User: The target is the potassium transporter TrkA: MAGQVPITETPLPGIGTQYTLSTTAGRAISVVAGRDGVRRIAFYNVDDPDACGPGVRLTRAEALALAELLAED

The starting binder is an antibody Fv, numbered sequentially along its heavy (H:) and light (L:) chains: VH: EVQLVESGGGLVQPGGSLRLSCAASGYSSTINLINWVRQAPGKGLEWVGDILILFGIINYNQNFKDRFTISRDKSKNTAYLQMNSLRAEDTAVYYCARIDFKPGKSLIPFYWGQGTLVTVSS VL: DIQMTQSPSSLSASVGDRVTITCRASESLSYNGKIILNWFQQKPGKAPKLLIYSASKLQSGVPSRFSGSGSGTDFTLTISSLQPEDFATYYCHQMVSYPRAFGQGTKVEIK

The predicted pose of the binder on its target:
Amino acid sequence: MAGQVPITETPLPGIGTQYTLSTTAGRAISVVAGRDGVRRIAFYNVDDPDACGPGVRLTRAEALALAELLAED
Amino acid sequence: EVQLVESGGGLVQPGGSLRLSCAASGYSSTINLINWVRQAPGKGLEWVGDILILFGIINYNQNFKDRFTISRDKSKNTAYLQMNSLRAEDTAVYYCARIDFKPGKSLIPFYWGQGTLVTVSS
Amino acid sequence: DIQMTQSPSSLSASVGDRVTITCRASESLSYNGKIILNWFQQKPGKAPKLLIYSASKLQSGVPSRFSGSGSGTDFTLTISSLQPEDFATYYCHQMVSYPRAFGQGTKVEIK
Repeated sequence: MAGQVPITETPLPGIGTQYTLSTTAGRAISVVAGRDGVRRIAFYNVDDPDACGPGVRLTRAEALALAELLAED
Repeated sequence: EVQLVESGGGLVQPGGSLRLSCAASGYSSTINLINWVRQAPGKGLEWVGDILILFGIINYNQNFKDRFTISRDKSKNTAYLQMNSLRAEDTAVYYCARIDFKPGKSLIPFYWGQGTLVTVSS
Repeated sequence: DIQMTQSPSSLSASVGDRVTITCRASESLSYNGKIILNWFQQKPGKAPKLLIYSASKLQSGVPSRFSGSGSGTDFTLTISSLQPEDFATYYCHQMVSYPRAFGQGTKVEIK
């Protein structure tokens, strides 16, 4: 059912907003939507929230391309 | 738990340069903000700037941006403060302080190092 | 830039006294419905220590005699019954926007 995945918003004052969702396998994906228009992605282990994978920076065009790839049937 | 250790302070002549380090011991792979804050003898706290370590997003107090540069080595979980063209009024204890942005938490932990003294004197 | 003004700059008090420190911001400290105002305690020769975050929430391990209140631009730190270990300098701090800012500090001294 679309839209049932909860997304947690964490403000990063003066920087942007962190959006986080949990995946089935006990992982979390955070997206930092910066005020600069850059999207930054980090991966967390939900069971160890201090264990964060490498961050990835995406331009707006790259983020849109990724969104299309993820939505492809 | 989280420990922050500043290093690199010392005595330097006016016009000189100094690089301070802020190293976190322990595991630190969350999204965190490292602040540089200074305190001149007998004075209050003054925010110098900060860096969001994971992504390298930097913000400065405008009074320092022409002379001070913040950077990081993500592999060492370390932030740096490069201070150039130092003046006597830059004499202070320099602290680093860490804020973690953990998903779903309303608490923003605020951890301080012990500080490192910078003395700018002839 | 948000200016942070503390009052008073210093005070003398006795053990057992109720102490009130105010902090006024030149702009609202609300960010996405949350107040981003912190209170720090600093003893001589030591790093600051977080007491209160989000204007009114007590940091873990901080005695319940400390409390914070306020909203918008006006905030108060209260020590309900001053203890010998509470003689220190207290700072308010905003993290709503850049540049970040501290109040000028309030020194609490033993009478």

Advisor: All structures and binding changes here are computed rather than measured, reflecting how a structure prediction model rates each variant's interface.

User: Is there any binding benefit from H:serine 29 to glycine with H:leucine 52 to histidine? The serine grazes the target's Cys52, and the leucine its Ile15.

Advisor: None, the pair is a predicted liability. The H:Gly29 backbone hydrogen-bonds to target Asp50, H:His52 brushes Leu12 and Gln18, and H:Gly104 gains a backbone bond to Glu9. However, H:Pro103 leaves Thr20, and that lost packing may outweigh the new bonds.

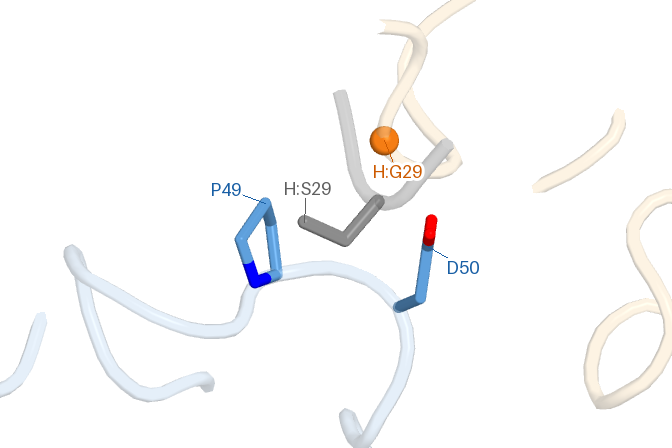
H:serine 29 to glycine near Pro49 and Asp50, with the old binder overlaid on the new pose, the old side chain gray, the new residue orange and target residues (always unprefixed) blue. In every panel, a dashed line is a polar contact in that particular model; the discussion ignores those that don't recur across predictions.

User: Should H:phenylalanine 101 to isoleucine with H:proline 103 to methionine be considered a gain-of-binding variant? H:Phe101 rests on Leu12 and bonds through its backbone to Gln18, while H:Pro103 meets Thr20.

Advisor: No, it is predicted to lose binding. H:Met103 reaches Tyr44 as well as Thr20, and H:Ile101 keeps Leu12 but loses the Gln18 bond. Adding a branched residue and removing a rigid proline may distort this loop.

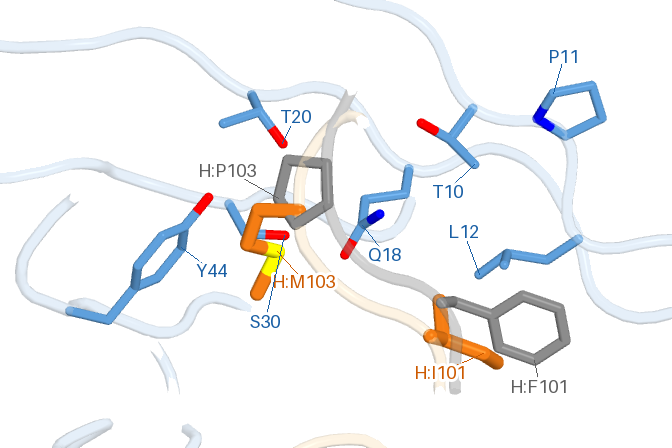
H:phenylalanine 101 to isoleucine and H:proline 103 to methionine, near Leu12, Gln18, Thr20 and Tyr44.

User: Does H:isoleucine 57 to leucine with L:serine 97 to aspartate reduce the hold on the target? H:Ile57 lies against Arg40, and L:Ser97 has no consistent partner.

Advisor: No, the predicted hold becomes firmer, making this the best design so far. H:Leu57 stays on Arg40, L:Asp97 forms a salt bridge with Arg35, and L:Tyr31 bonds to the Gly16 backbone, though H:Phe55 leaves Val32. The polar contacts or the leucine's shape could be responsible.

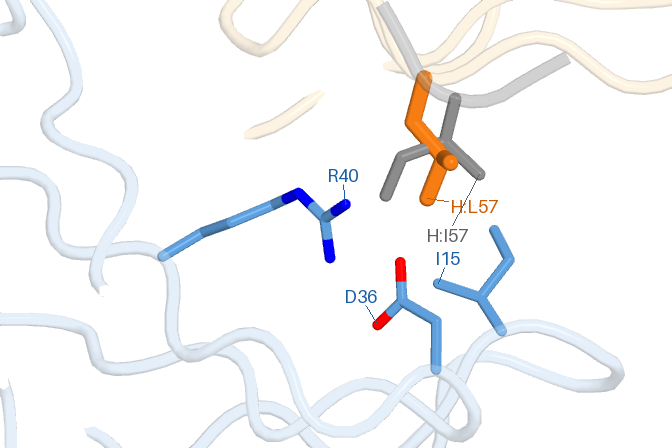
H:isoleucine 57 to leucine, near Ile15, Asp36 and Arg40.

User: How would binding shift on adding H:serine 28 to threonine, H:threonine 30 to proline and L:tyrosine 31 to phenylalanine? H:Ser28 skims Pro49 and H:Thr30 skims Tyr44. L:Tyr31 covers Pro11, Leu12 and Pro13, besides bonding to Gly16.

Advisor: It is predicted to strengthen greatly, so all three join the best design so far. H:Pro30 nestles against Tyr44, Pro49 and Cys52, and H:Tyr27 gains packing and a backbone bond with Asp50. H:Thr28 still skims Pro49, while L:Phe31 keeps only Pro11. Proline plausibly stiffens its loop against a nonpolar patch, but its contribution is not isolated.

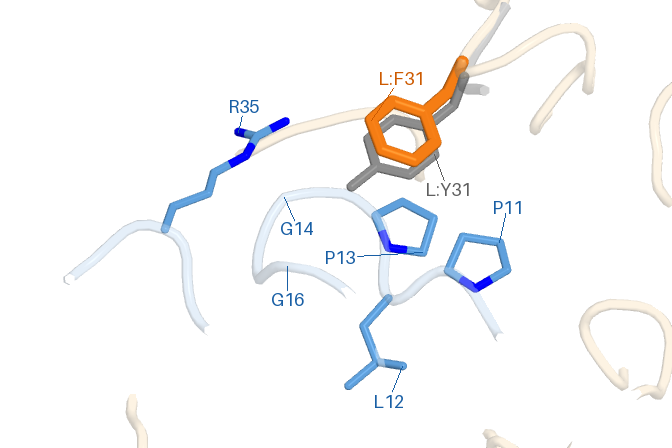
L:tyrosine 31 to phenylalanine, near Pro11, Leu12, Pro13 and Gly16.

User: What would you anticipate from H:phenylalanine 101 to aspartate with L:arginine 100 to glutamate? H:Phe101 still engages Leu12 and Gln18, and L:Arg100 hydrogen-bonds to the Pro13 backbone.

Advisor: A steep decline in predicted binding. The model cannot place the binder reliably, so new contacts are unknown. Aspartate probably suits the nonpolar Leu12 poorly, and glutamate cannot donate arginine's hydrogen bond.

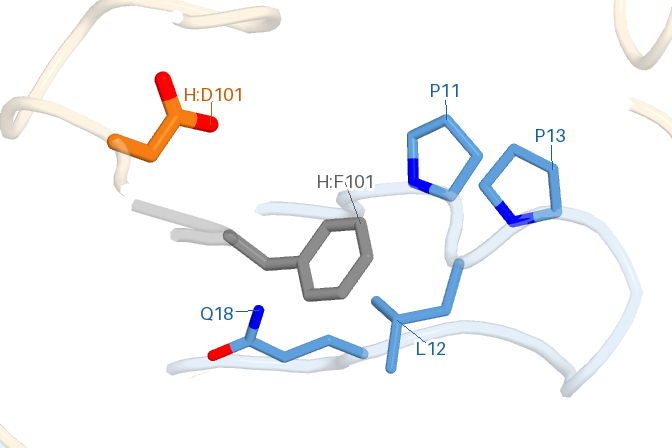
H:phenylalanine 101 to aspartate, overlaid on the earlier pose near Leu12 and Gln18.

User: Any binding benefit from H:isoleucine 31 to alanine with L:valine 96 to alanine? H:Ile31 presses against Gln18, and L:Val96 lightly touches Pro13 and Gly14.

Advisor: None, it is a modelled liability. H:Ala31 only grazes Thr10, Leu12 and Gln18, while L:Ala96 makes a backbone bond with Gly14. The binder shifts, bringing H:Leu54 onto Ala42 and Tyr44, and H:Pro30 trades Pro49 and Cys52 for a backbone bond to Gln18. H:Tyr27 loses its Asp50 bond. Isoleucine's bulk may help keep this loop seated.

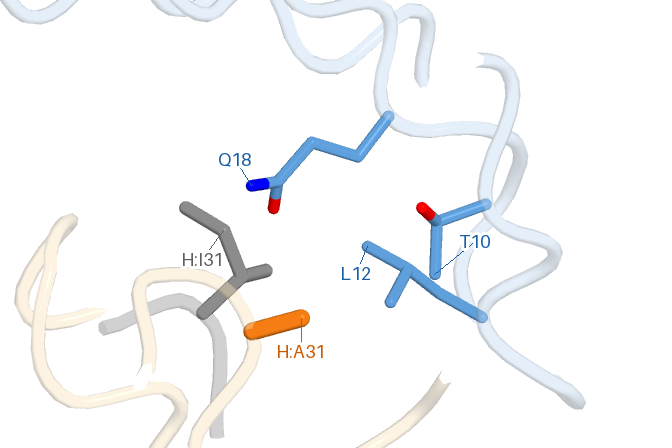
H:isoleucine 31 to alanine near Thr10, Leu12 and Gln18, with the old binder overlaid on the new pose.

User: Is H:proline 30 to arginine with H:leucine 57 to glutamate and L:arginine 100 to isoleucine a gain-of-binding variant? The proline meets Tyr44, Pro49 and Cys52, the leucine Arg40, and the arginine the Pro13 backbone.

Advisor: No, it loses much of its predicted binding, and no dependable arrangement emerges. Glutamate could in principle pair with Arg40, but putting charges at two packing positions while removing a hydrogen-bond donor probably costs more.

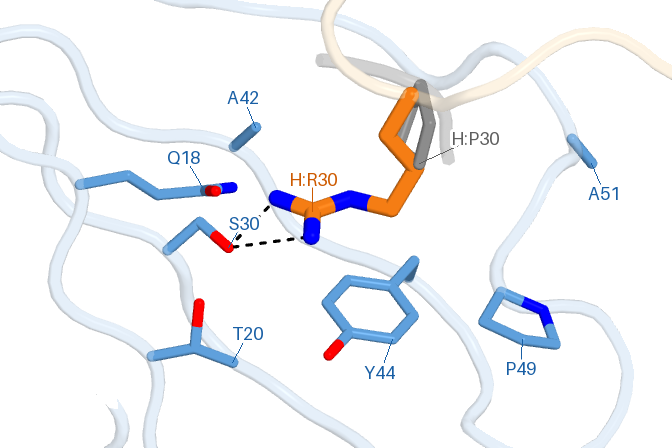
H:proline 30 to arginine, near Gln18, Tyr44 and Pro49.

User: Do H:tyrosine 27 to arginine, H:leucine 52 to asparagine and L:arginine 100 to tyrosine reduce the hold? H:Tyr27 lies on Pro49 and Asp50 and bonds to the latter, H:Leu52 grazes Leu12, and L:Arg100 bonds to Pro13.

Advisor: Yes, the predicted hold is sharply reduced. L:Tyr100 preserves the Pro13 bond, but H:Arg27 bonds to the Cys52 backbone instead, and H:Asn52 finds no stable partner. H:Pro30 trades Pro49 for Ala42, H:Ile31 trades Gln18 for Leu12 and Val32, and H:Leu54 leaves Cys52. This rearranged heavy-chain packing is the likely cost.

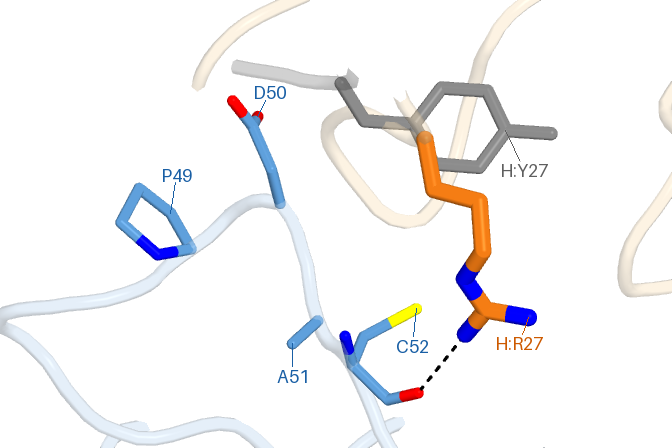
H:tyrosine 27 to arginine, near Pro49, Asp50 and Cys52.

User: How would binding shift with L:phenylalanine 31 to leucine and L:methionine 95 to isoleucine? The ring sits on Pro11, and the methionine just reaches Pro13.

Advisor: Predicted binding hardly shifts, so neither mutation is kept. L:Leu31 settles on Pro13 instead, L:Ile95 still just reaches it, and H:Phe101 adds packing there. One nonpolar contact seems to substitute for another.

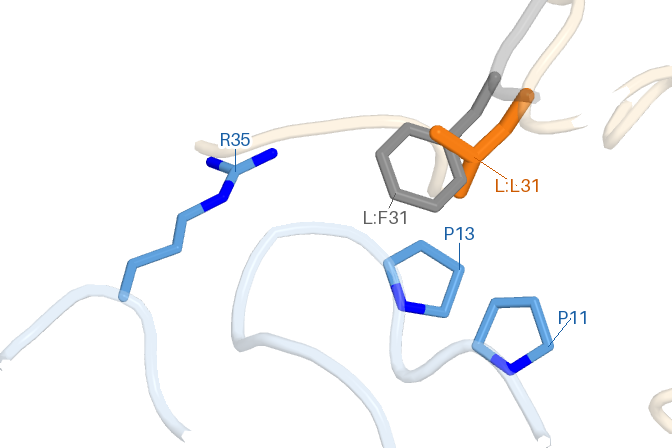
L:phenylalanine 31 to leucine, near Pro11, Pro13 and Arg35.

User: What outcome would you anticipate from L:valine 96 to threonine with L:aspartate 97 to threonine? L:Val96 brushes Pro13 and Gly14, and L:Asp97 pairs with Arg35.

Advisor: Essentially no change in expected binding, and the best design so far stands. L:Thr96 keeps valine's light contacts, L:Thr97 merely brushes Gly14, and H:Phe101 again picks up Pro13. The salt bridge appears dispensable, perhaps because water competes for those charges.

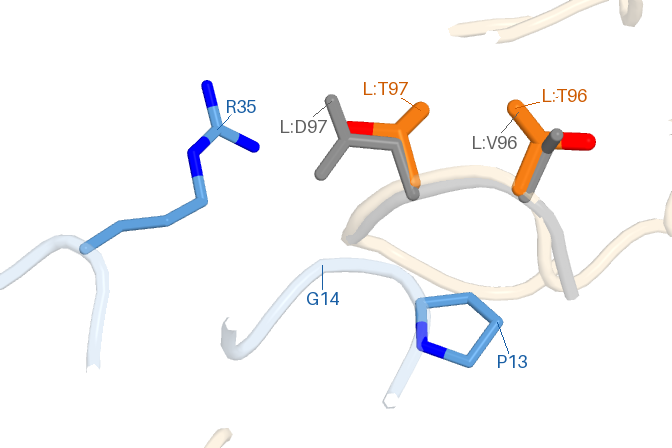
L:valine 96 to threonine and L:aspartate 97 to threonine, near Pro13, Gly14 and Arg35.

User: Any benefit from L:aspartate 97 to alanine with L:tyrosine 98 to glycine? The aspartate pairs with Arg35, and the tyrosine lies across Gly14 and Ile15.

Advisor: None, it is a predicted liability. Both new residues only graze Gly14, though H:Phe101 gains Pro13. Since losing the salt bridge is tolerated in the previous variant, the missing tyrosine ring is the likelier cause.

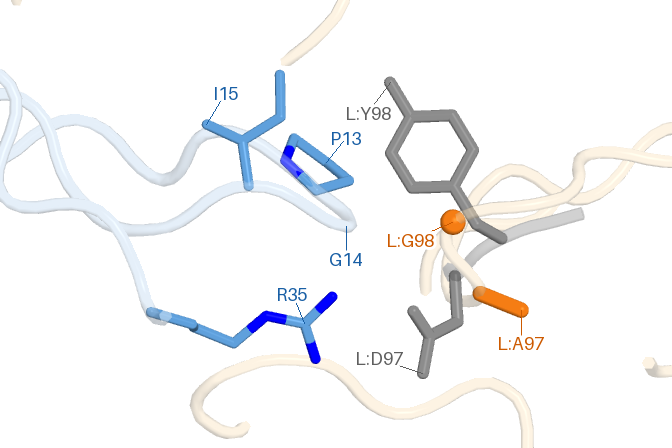
L:aspartate 97 to alanine and L:tyrosine 98 to glycine, near Gly14, Ile15 and Arg35.

User: Should H:phenylalanine 55 to threonine with H:glycine 104 to histidine count as a gain of binding? H:Phe55 rests against Arg40, Ile41 and Gly55, and the H:Gly104 backbone bonds to Thr10.

Advisor: No, computed binding falls heavily, with no trustworthy placement of the binder. Threonine is probably too small to cover that stretch of strand, and histidine may not allow the backbone shape glycine adopts. Either could explain the loss.

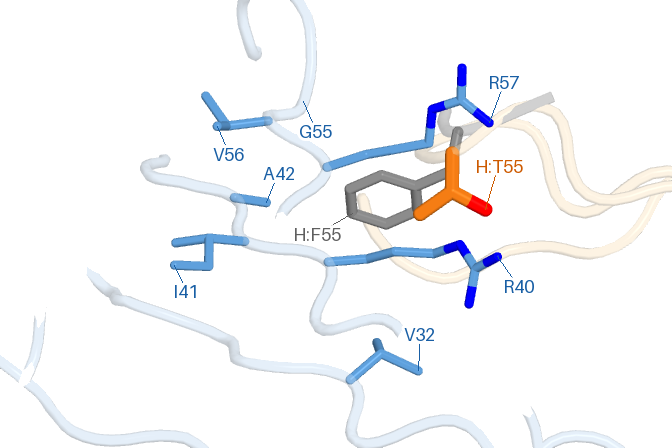
H:phenylalanine 55 to threonine, overlaid on the earlier pose near Arg40, Ile41 and Gly55.

User: Does H:isoleucine 31 to alanine with H:proline 103 to serine reduce the hold? The old residues lean on Gln18 and Thr20, respectively.

Advisor: Yes, the modelled hold is greatly reduced. H:Ala31 skims Thr10, Leu12 and Gln18, and H:Ser103 bonds to the Glu9 backbone. The binder moves, with H:Thr28 replacing H:Tyr27 at Asp50 and H:Pro30 leaving Cys52 to bond to Gln18. Both H:Ala31 variants shift, supporting a positioning role for isoleucine, and losing the proline may compound the damage.

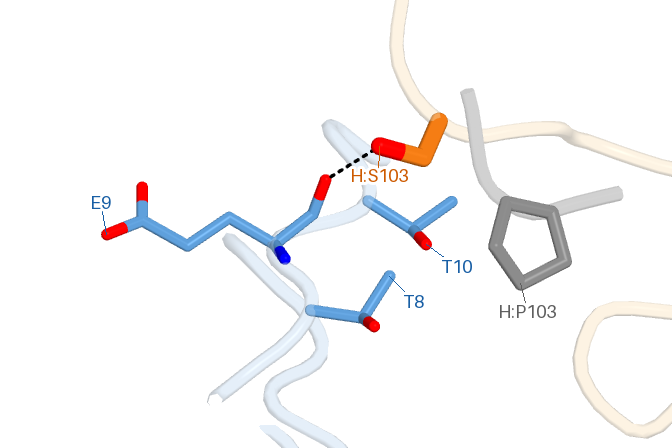
H:proline 103 to serine near Thr8, Glu9 and Thr10, with the old binder overlaid on the new pose.

User: How would binding shift with H:proline 30 to aspartate, H:proline 103 to serine and L:tyrosine 98 to phenylalanine? H:Pro30 contacts Tyr44, Pro49 and Cys52, H:Pro103 meets Thr20, and L:Tyr98 covers Gly14 and Ile15.

Advisor: It is expected to weaken severely, and the complex is too uncertain to read contacts from. Removing both prolines may loosen two loops, and the target's Asp50 could repel H:Asp30. The effect of losing tyrosine's hydroxyl cannot be separated out.

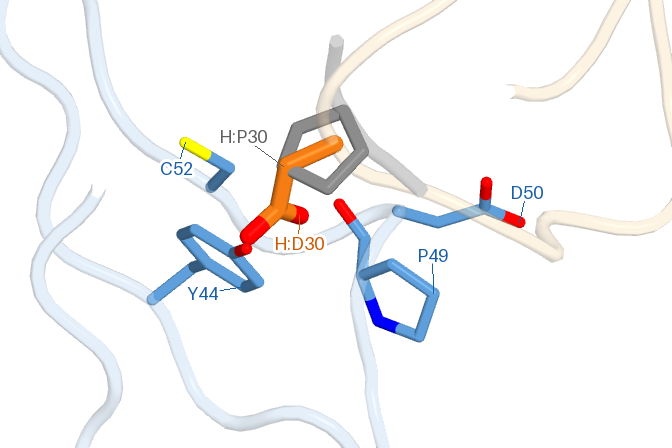
H:proline 30 to aspartate, overlaid on the earlier pose near Tyr44, Pro49, Asp50 and Cys52.

User: What would you anticipate from H:phenylalanine 55 to valine with L:isoleucine 36 to methionine? The ring spans Arg40, Ile41 and Gly55, and the isoleucine sits on Pro13.

Advisor: A large predicted decline. L:Met36 keeps Pro13, while H:Val55 meets Val32 and Arg40. The binder repositions, bringing H:Ile31 onto Thr10, H:Leu52 onto Val32 and H:Leu54 onto Ala42, but pulling H:Tyr27 off Asp50 and H:Pro30 off Cys52. Together with the threonine variant, this suggests that a small branched side chain cannot replace the ring.

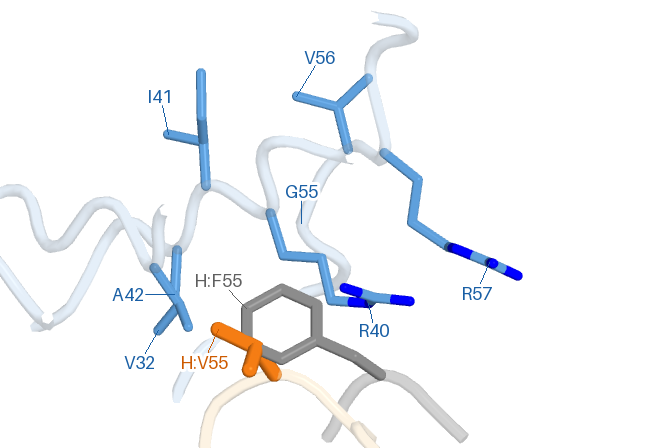
H:phenylalanine 55 to valine, near Val32, Arg40, Ile41 and Gly55.

User: Any binding benefit from H:serine 29 to alanine with H:phenylalanine 101 to glycine? H:Ser29 grazes Pro49, and H:Phe101 has its Leu12 packing and Gln18 bond.

Advisor: None, the pair is a computed liability. H:Ala29 has no lasting contact, and H:Gly101 keeps only the Gln18 bond. H:Leu107 takes up Leu12, H:Ile31 reaches Val32, and H:Thr28 bonds to Asp50 as H:Tyr27 lets go. These replacements apparently do not make up for the two aromatic contacts.

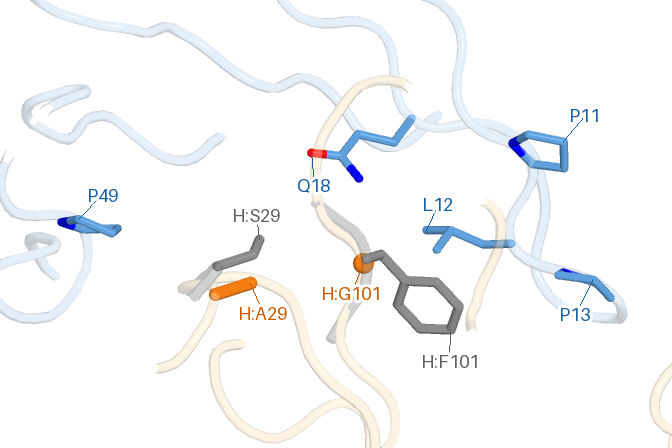
H:serine 29 to alanine and H:phenylalanine 101 to glycine, near Leu12, Gln18 and Pro49.

User: Which design is best overall?

Advisor: The fourth variant, predicted to bind far better than the start. It carries H:serine 28 to threonine, H:threonine 30 to proline, H:isoleucine 57 to leucine, L:tyrosine 31 to phenylalanine and L:serine 97 to aspartate.

Its sequence is: VH: EVQLVESGGGLVQPGGSLRLSCAASGYTSPINLINWVRQAPGKGLEWVGDILILFGLINYNQNFKDRFTISRDKSKNTAYLQMNSLRAEDTAVYYCARIDFKPGKSLIPFYWGQGTLVTVSS VL: DIQMTQSPSSLSASVGDRVTITCRASESLSFNGKIILNWFQQKPGKAPKLLIYSASKLQSGVPSRFSGSGSGTDFTLTISSLQPEDFATYYCHQMVDYPRAFGQGTKVEIK

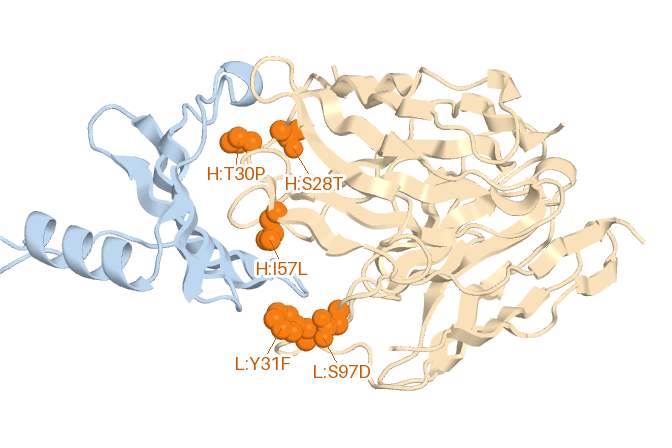
The whole final complex, with the target pale blue, the binder pale orange and side chains that differ from the start as orange spheres.

User: What does this target want from a binder?

Advisor: The predictions favor nonpolar packing supported by backbone hydrogen bonds, though each position's role is inferred from grouped mutations. They favor an aromatic H:Tyr27 and a rigid H:Pro30 on the patch formed by Tyr44, Pro49, Asp50 and Cys52, with a bulky H:Ile31 against Gln18. Large rings suit three more sites: H:Phe55 on Arg40 and Ile41, H:Phe101 on Leu12, and L:Tyr98 over Gly14 and Ile15. The favored design also keeps H:Pro103 on Thr20 and a hydrogen-bond donor, L:Arg100, facing the Pro13 backbone.

There appears to be room for leucine in place of L:Phe31, and for threonine in place of L:Val96 and L:Asp97. The predictions argue against shrinking the main packing residues, putting charges in their place, or giving up the two heavy-chain prolines, even when new contacts appear elsewhere.